# Fitting a nanobody to a sulfur carrier protein

How can a binder grip a surface that mixes greasy side chains with exposed backbone? Nonpolar groups favor close burial, while polar groups that give up water need new hydrogen-bond partners. The molybdopterin synthase sulfur carrier subunit from Agaricomycetes poses this problem where a strand edge lies beside a helix.

Target sequence: MSNFKPSITVLYFAAASTTVGLTSEVVTIPQSGLPLASLGDLLISLHPNTQLKKVLECSQWSVDAEMVDDPEKLVLRGDEEVAVICPVSGG

Starting nanobody: QVQLVESGGALVQPGGSLRLSCAASGFTVSDYVMRWYRQAPGKEREWVAGMHSDGDITSYEDSVKGRFTISRDDARNTVYLQMNSLKPEDTAVYYCNVDIDGSYWGQGTQVTVSS

Modelled complex:
């Protein structure tokens, strides 16, 4: 029987990409799903000694290129592209 | 004393497989996020994979996804990196890492993929 675990792709842009040092990563998630509201803390724990927490506090999520109004209401099931959309500062 | 000791690095042909081990002492691997990094000659050390303390959540740099798998054996207090379909660009020294009251690294183990 398969040891398949669903996964998502996390995309980083601008300040998020700079502080994490990645443009993307692939995260395996439980077969029962992962609430989007829980993803931020998981990413922070995977990339310590970065400013990712501060970046996420002022960022929004996009899932499959659609902005998410309420992360509490969305559960990731696998194969989603989740983007960290941070505001551009310095302007 | 927190200590990490990597082993399992070898010379292998492209398409081959290796399993790296990171034996930990001074802490319990399941209490912390465990990570693998690698450093190729003349390059900066780069993050490769991580495993959350829960063990159900793992993450991979995009170029190794589907080829590398991080796992752990809590009874042996050891973290593994299973590397399949190895490519010449995977050639590097591989390091195990944990952050507790500071950042701790092993000595590294050399992986060389060459035809």
């Amino acid at each position: 029987m398969s040891n398949f675990k669903p996964s998502i792709t996390v995309l980083y842009f601008a300040a998020a990409s700079t502080t994490v040092g990645l443009t993307s990563e692939v995260v395996t998630i439980p077969q029962s799903g992962l609430p989007l509201a829980s993803l931020g803390d998981l990413l922070i724990s995977l990339h310590p000694n970065t400013q990712l927490k501060k970046v996420l506090e002022c960022s929004q999520w996009s899932v499959d290129a659609e902005m998410v109004d309420d992360p509490e209401k969305l559960v990731l099931r696998g194969d989603e592209e989740v983007a960290v959309i941070c505001p551009v500062s310095g302007g | 004393q927190v200590q990490l000791v990597e082993s399992g690095g070898a010379l292998v042909q492209p398409g081959g497989s290796l399993r790296l081990s990171c034996a930990a002492s001074g802490f319990t691997v399941s209490d912390y996020v465990m990570r693998w990094y690698r450093q190729a000659p003349g390059k900066e050390r780069e993050w490769v994979a991580g495993m959350h303390s829960d063990g159900d959540i793992t993450s991979y740099e995009d170029s190794v996804k589907g080829r590398f798998t991080i796992s752990r054996d809590d009874a042996r207090n050891t973290v593994y990196l299973q590397m399949n379909s190895l490519k010449p660009e995977d050639t590097a020294v591989y390091y195990c890492n944990v952050d507790i009251d500071g950042s701790y690294w092993g000595q590294g183990t050399q992986v060389t993929v060459s035809s």

Numbering is sequential along each chain, with no antibody scheme applied. Nothing here has been tested at the bench: all structures and effects on binding are computed.

At the start, the nanobody's CDR2 and adjoining framework run along the target strand from Glu25 to Thr28, while CDR1 and CDR3 meet the target's Ser45, Leu46 and Pro48. Every replacement is in the nanobody. Each mutant is built from and compared with the reference, meaning the best design so far.

## 1. Position 33

What does V33L do in CDR1?

Predicted affinity falls sharply. The original valine rests against the target's Ser45 and Leu46, whereas the leucine mutant cannot be placed reliably on the target. Both side chains are nonpolar, so leucine's longer reach or different branching probably fits poorly against the helix. Val33 stays.

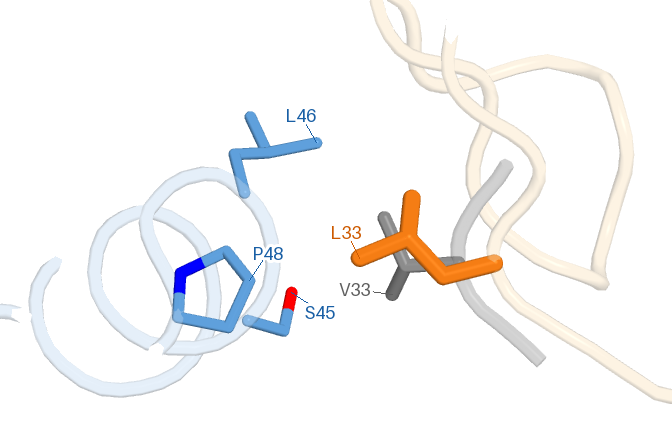
V33L near the target's Ser45, Leu46 and Pro48, with the old side chain gray, the new one orange and target residues blue. Only one of the repeated predictions is pictured each time, with dashes for its possible hydrogen bonds; some don't hold up in repeat predictions, and the text doesn't count them.

## 2. Positions 52 and 99

How does a mutant combining H52R in CDR2 with D99Y in CDR3 fare?

It is expected to be a much weaker binder. In the reference, His52 lies against the target's Leu42 and Asp99 against its Pro48, but the mutant has no dependable binding arrangement. Both replacements add bulk, and arginine brings charge toward a nonpolar patch. Either could be responsible, and neither is kept.

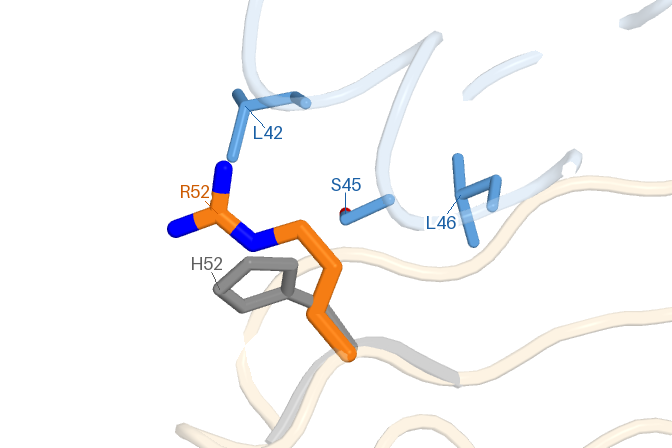
H52R overlaid on the earlier design's pose, near the target's Leu42, Ser45 and Leu46.

## 3. Positions 50 and 56

What follows from G50K and D56N together in CDR2?

The pair is predicted to diminish binding greatly. Gly50 only grazes the target's Leu46, as Asp56 does its Thr28, and the mutant's placement is uncertain. Asparagine roughly preserves aspartate's shape, so a long, charged lysine in place of glycine is the likelier problem, though this pair cannot establish that. Both are dropped.

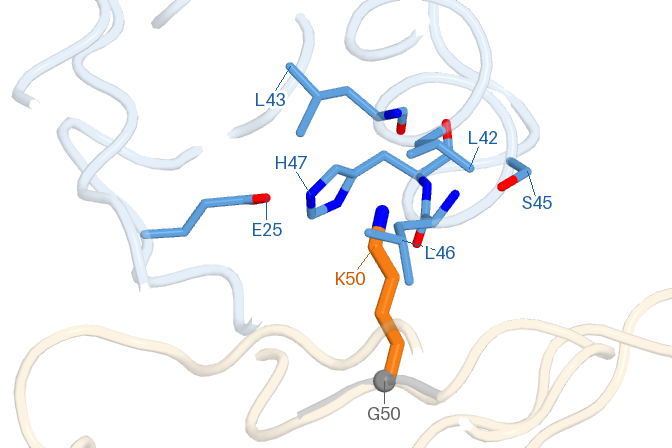
G50K overlaid on the earlier design's pose, with target residues including Glu25, Leu46 and His47.

## 4. Positions 50 and 59

What happens when CDR2 receives G50H and S59R?

This mutant is far less likely to bind, by the model. The original Ser59 hydrogen-bonds to the target's Glu25 and Val26 backbone while touching Val27. Arginine could in principle pair with Glu25, yet no credible complex emerges. Enlarging two small residues may crowd the interface, although their effects cannot be separated. The reference stands.

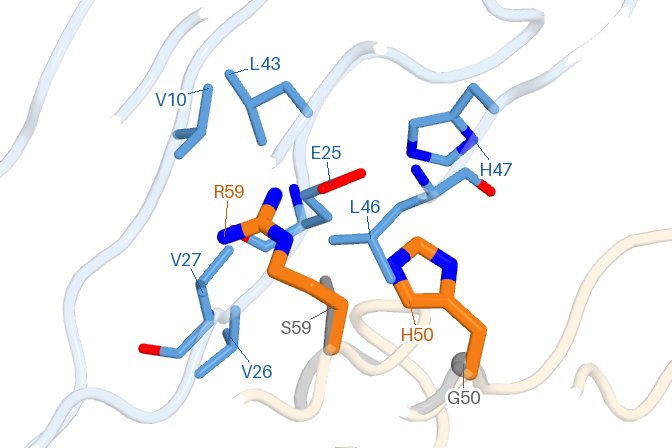
G50H and S59R overlaid on the earlier design's pose, with target residues including Glu25, Val26, Val27 and Leu46.

## 5. Position 58

How does removing a methyl group from CDR2 with T58S affect binding?

Predicted affinity rises. Threonine and serine make the same hydrogen bonds with the target's Thr28, including one from backbone to backbone. Serine retains the hydroxyl, so the methyl appears dispensable, but the unchanged contacts do not explain the gain. This mutant becomes the reference.

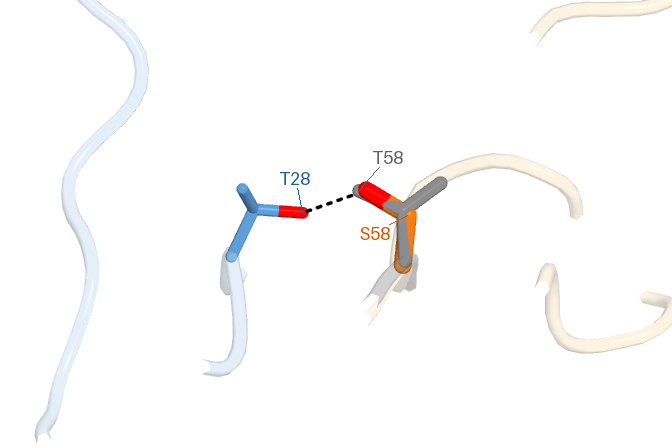
T58S beside the target's Thr28.

## 6. Position 32

What is the effect of Y32N in CDR1?

Predicted binding is stronger. Neither tyrosine nor asparagine keeps up a contact with the target, and elsewhere the nanobody's Ser59 loses a contact with the target's Leu46. The contacts therefore offer no explanation, though a smaller polar residue might alter how the loop sits. Asn32 joins Ser58 in the reference.

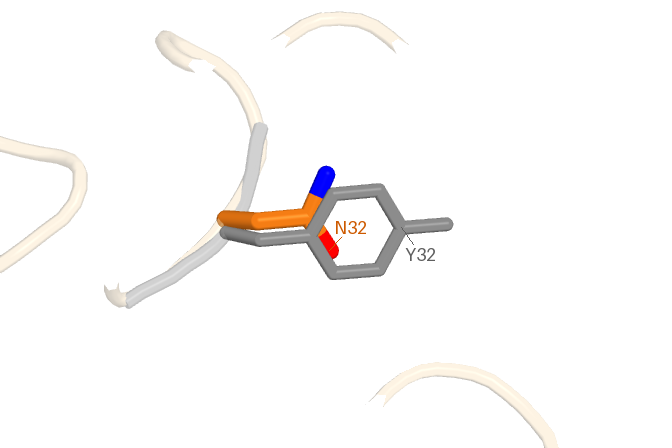
Y32N, with no target residue near enough to be drawn.

## 7. Position 99

What comes of reversing a charge in CDR3 with D99K?

Predicted affinity falls. Aspartate sits against the target's Pro48. Lysine instead hydrogen-bonds to the target's His47 and Val20 backbone and lies along Gly21 and Leu22, with the nanobody docked differently. These new contacts apparently do not compensate for leaving the earlier arrangement, so Asp99 is retained.

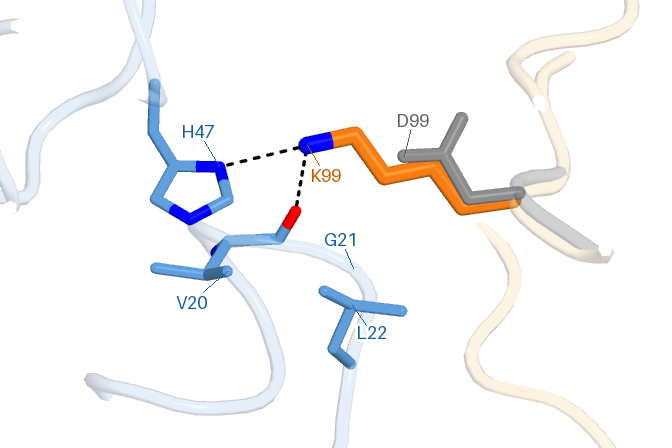
D99K near the target's Val20, Gly21, Leu22 and His47, with the old binder overlaid on the new pose.

## 8. Position 50

How does G50M behave as a single replacement in CDR2?

The mutant is expected to bind far more weakly. Glycine makes only glancing contact with the target's Leu46, and with methionine the model finds no trustworthy fit. A flexible, nonpolar side chain ought to suit a leucine neighbor, which suggests that space is the limitation. Gly50 remains.

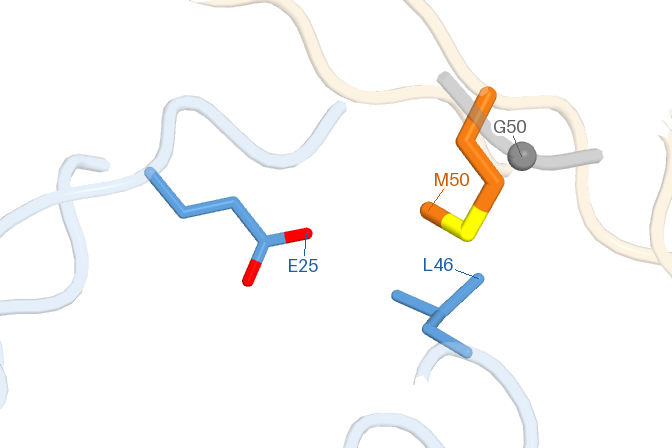
G50M near the target's Glu25 and Leu46.

## 9. Positions 52 and 53

What do the adjacent CDR2 replacements H52N and S53K produce?

Together they are predicted to boost binding greatly. His52 leans on the target's Leu42, which the smaller asparagine only brushes. At position 53, neither serine nor lysine has a lasting target contact. Removing the ring may let the loop settle, or lysine may act indirectly, but the contacts do not account for the gain and neither replacement can be credited alone. Both enter the reference.

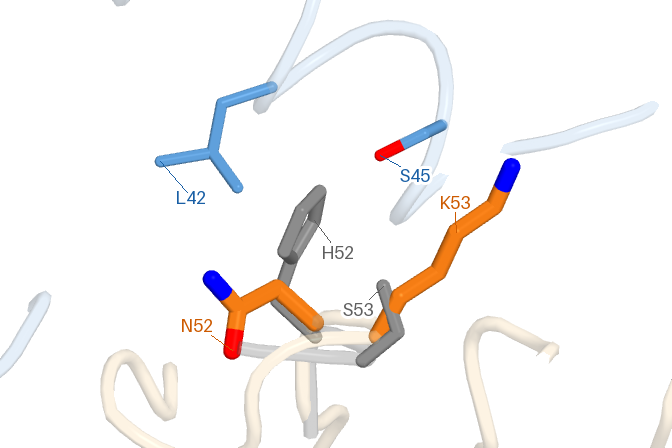
H52N and S53K near the target's Leu42 and Ser45.

## 10. Positions 59 and 99

What results from two nonpolar replacements, S59V in CDR2 and D99L in CDR3?

Predicted binding is much weaker, and the mutant's position on the target is unresolved. In the reference, Ser59 hydrogen-bonds to the target's Glu25 and Val26, while Asp99 touches Pro48 and now also hydrogen-bonds to Asn49. Neither new side chain can form such bonds, so either could contribute to the loss. Both are discarded.

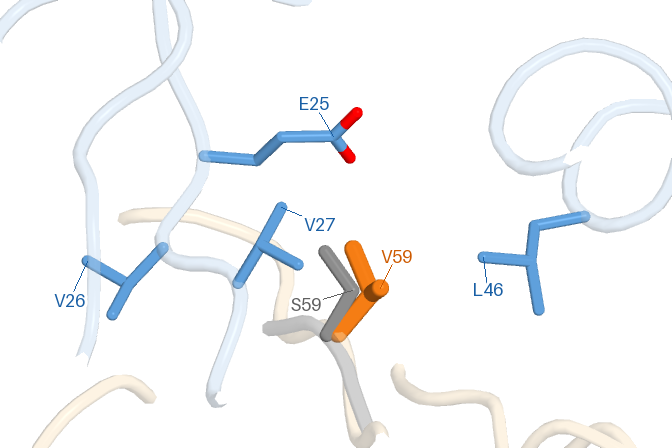
S59V near the target's Glu25, Val26, Val27 and Leu46.

## 11. Position 59

What does S59D do on its own?

Predicted affinity drops steeply. Serine's hydroxyl can donate a hydrogen bond to the target's Glu25, whereas aspartate's larger carboxylate cannot and would bring like charges together. No reliable complex is modelled, so a mismatch of size or charge remains an inference. Ser59 is kept.

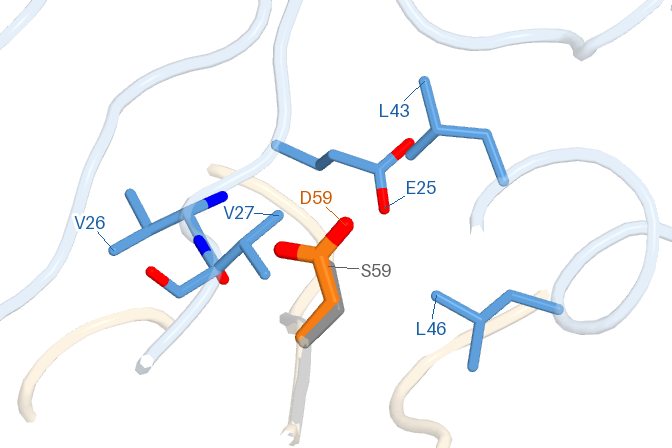
S59D overlaid on the earlier design's pose, with target residues including Glu25, Val26 and Val27.

## 12. Position 59

How does the aromatic replacement S59Y compare?

By the model, this mutant is much less likely to bind, and it has no well-defined placement. Tyrosine keeps a hydroxyl but carries it at the far end of a ring. It probably cannot reproduce serine's short bonds to the target's Glu25 and Val26 or fit beside Val27. The reference is unchanged.

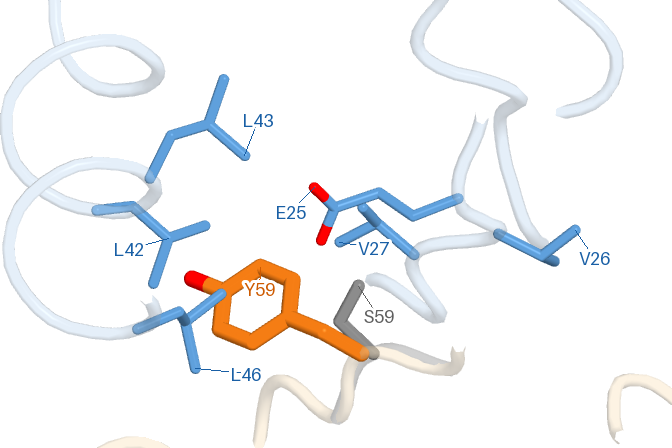
S59Y overlaid on the earlier design's pose, with target residues including Glu25, Val27 and Leu46.

## 13. Position 59

What difference does the added methyl of S59T make?

It is predicted to diminish binding severely. Threonine touches the target's Val27 and Leu46 but loses serine's hydrogen bonds to Glu25 and Val26. The nanobody also loses two other hydrogen bonds, from Trp47 to the target's Leu46 backbone and from Ser58 to its Thr28. Even one methyl seems enough to disturb this network, and serine stays.

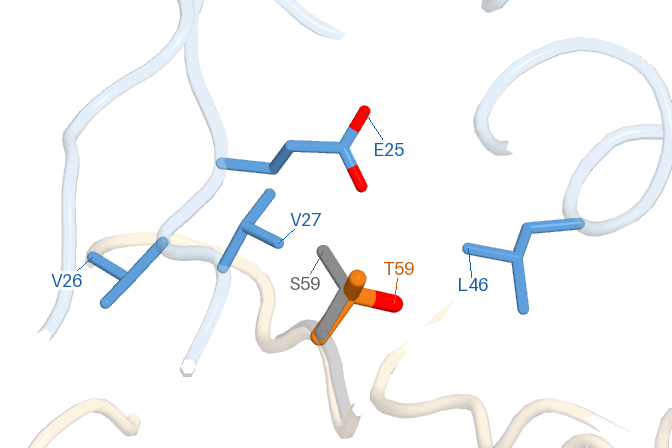
S59T near the target's Glu25, Val26, Val27 and Leu46.

## 14. Position 59

Where does the neutral amide of S59N leave the design?

A far weaker binder is expected, with no convincing docked structure. Asparagine can donate and accept hydrogen bonds, but it is larger than serine and holds its polar atoms farther out. Polarity alone seems insufficient to engage the target's Glu25 and Val26. The replacement is set aside.

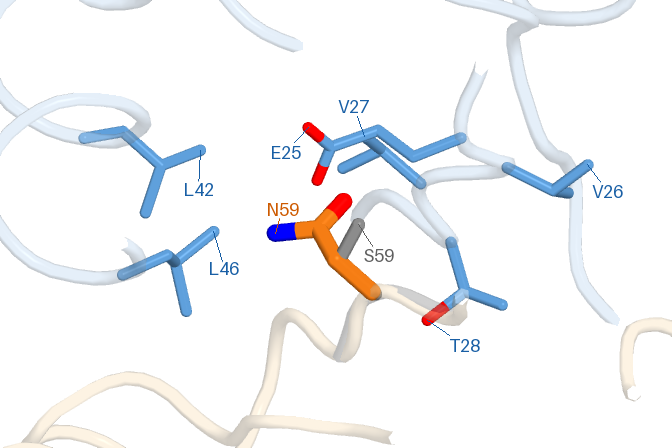
S59N overlaid on the earlier design's pose, with target residues including Glu25, Val26 and Val27.

## 15. Position 50

What happens with a compact, branched side chain in G50V?

Predicted affinity falls a long way. Glycine's light touch on the target's Leu46 gives way to a complex that cannot be modelled with confidence. Valine fares poorly alone, as methionine does, and so do the pairs containing lysine or histidine. This suggests little room for a side chain, and Gly50 is preserved.

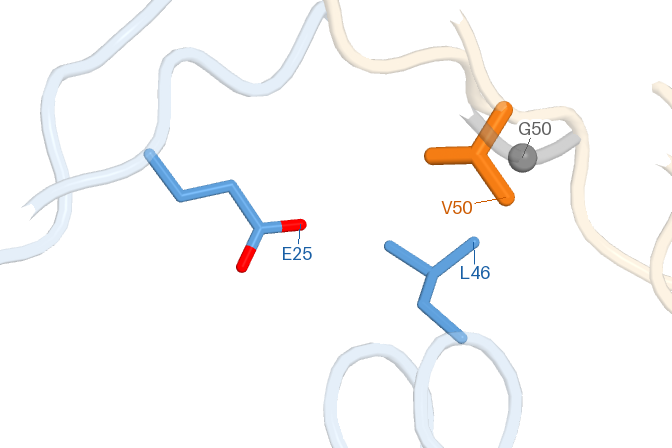
G50V near the target's Glu25 and Leu46.

## 16. Position 59

How does the longer acidic side chain of S59E fare?

Predicted binding is far weaker, and the model settles on no clear arrangement. Glutamate would replace serine's hydrogen bond to the target's Glu25 with likely repulsion. Since neutral replacements also fare badly here, excess size is the more general explanation. The reference keeps Ser59.

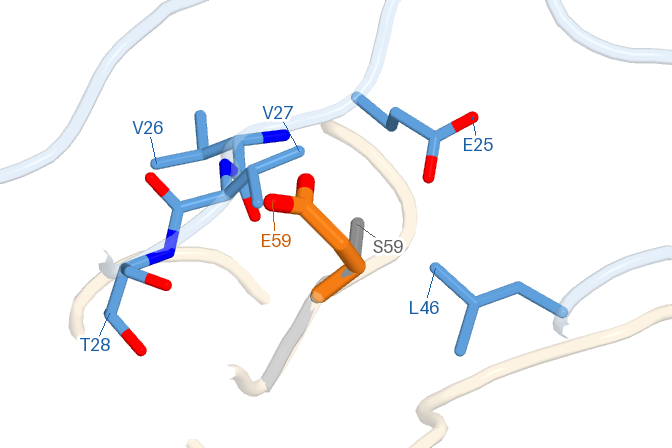
S59E overlaid on the earlier design's pose, with target residues including Glu25, Val26 and Val27.

## What this target wants from a binder

The best design carries T58S, Y32N, H52N and S53K. Its interface is modelled with confidence, and its predicted binding is far stronger than that of the starting nanobody.

Final sequence: QVQLVESGGALVQPGGSLRLSCAASGFTVSDNVMRWYRQAPGKEREWVAGMNKDGDISSYEDSVKGRFTISRDDARNTVYLQMNSLKPEDTAVYYCNVDIDGSYWGQGTQVTVSS

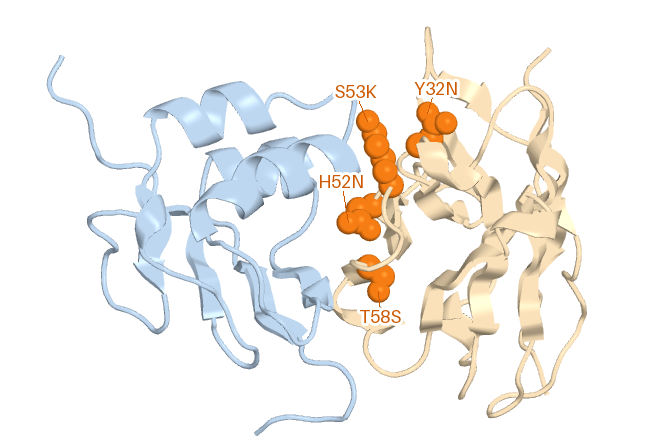
The whole final complex, with the target pale blue, the binder pale orange and the side chains that differ from the start as orange spheres.

The predictions favor close pairing with the target's strand. The nanobody's Ser58 and Tyr60 form backbone hydrogen bonds with the target's Thr28 and Val26, respectively. Between them, Ser59 supplies a small hydroxyl beside Glu25, and every alternative tried there, alone or paired, lowers predicted affinity sharply.

Around this strand, the nanobody's Val33 meets the target's Ser45 and Leu46, Ile57 covers Pro30 and Leu42, and the framework Trp47 rests against Leu22, Glu25 and His47. The nanobody's Arg35 and Trp47 hydrogen-bond to the target's helix backbone, while Asp99 touches Pro48 and bonds to Asn49. Of these nanobody residues, only Val33 and Asp99 are varied, and the predictions favor keeping both.

In the nanobody, the model also prefers glycine at 50, serine at 58, asparagine at 32 and the Asn52–Lys53 pair, although the gains from these replacements come with no new contact at the changed residues. It disfavors added bulk at 33, 50 and 59, where a compact fit appears to count for more than extra surface.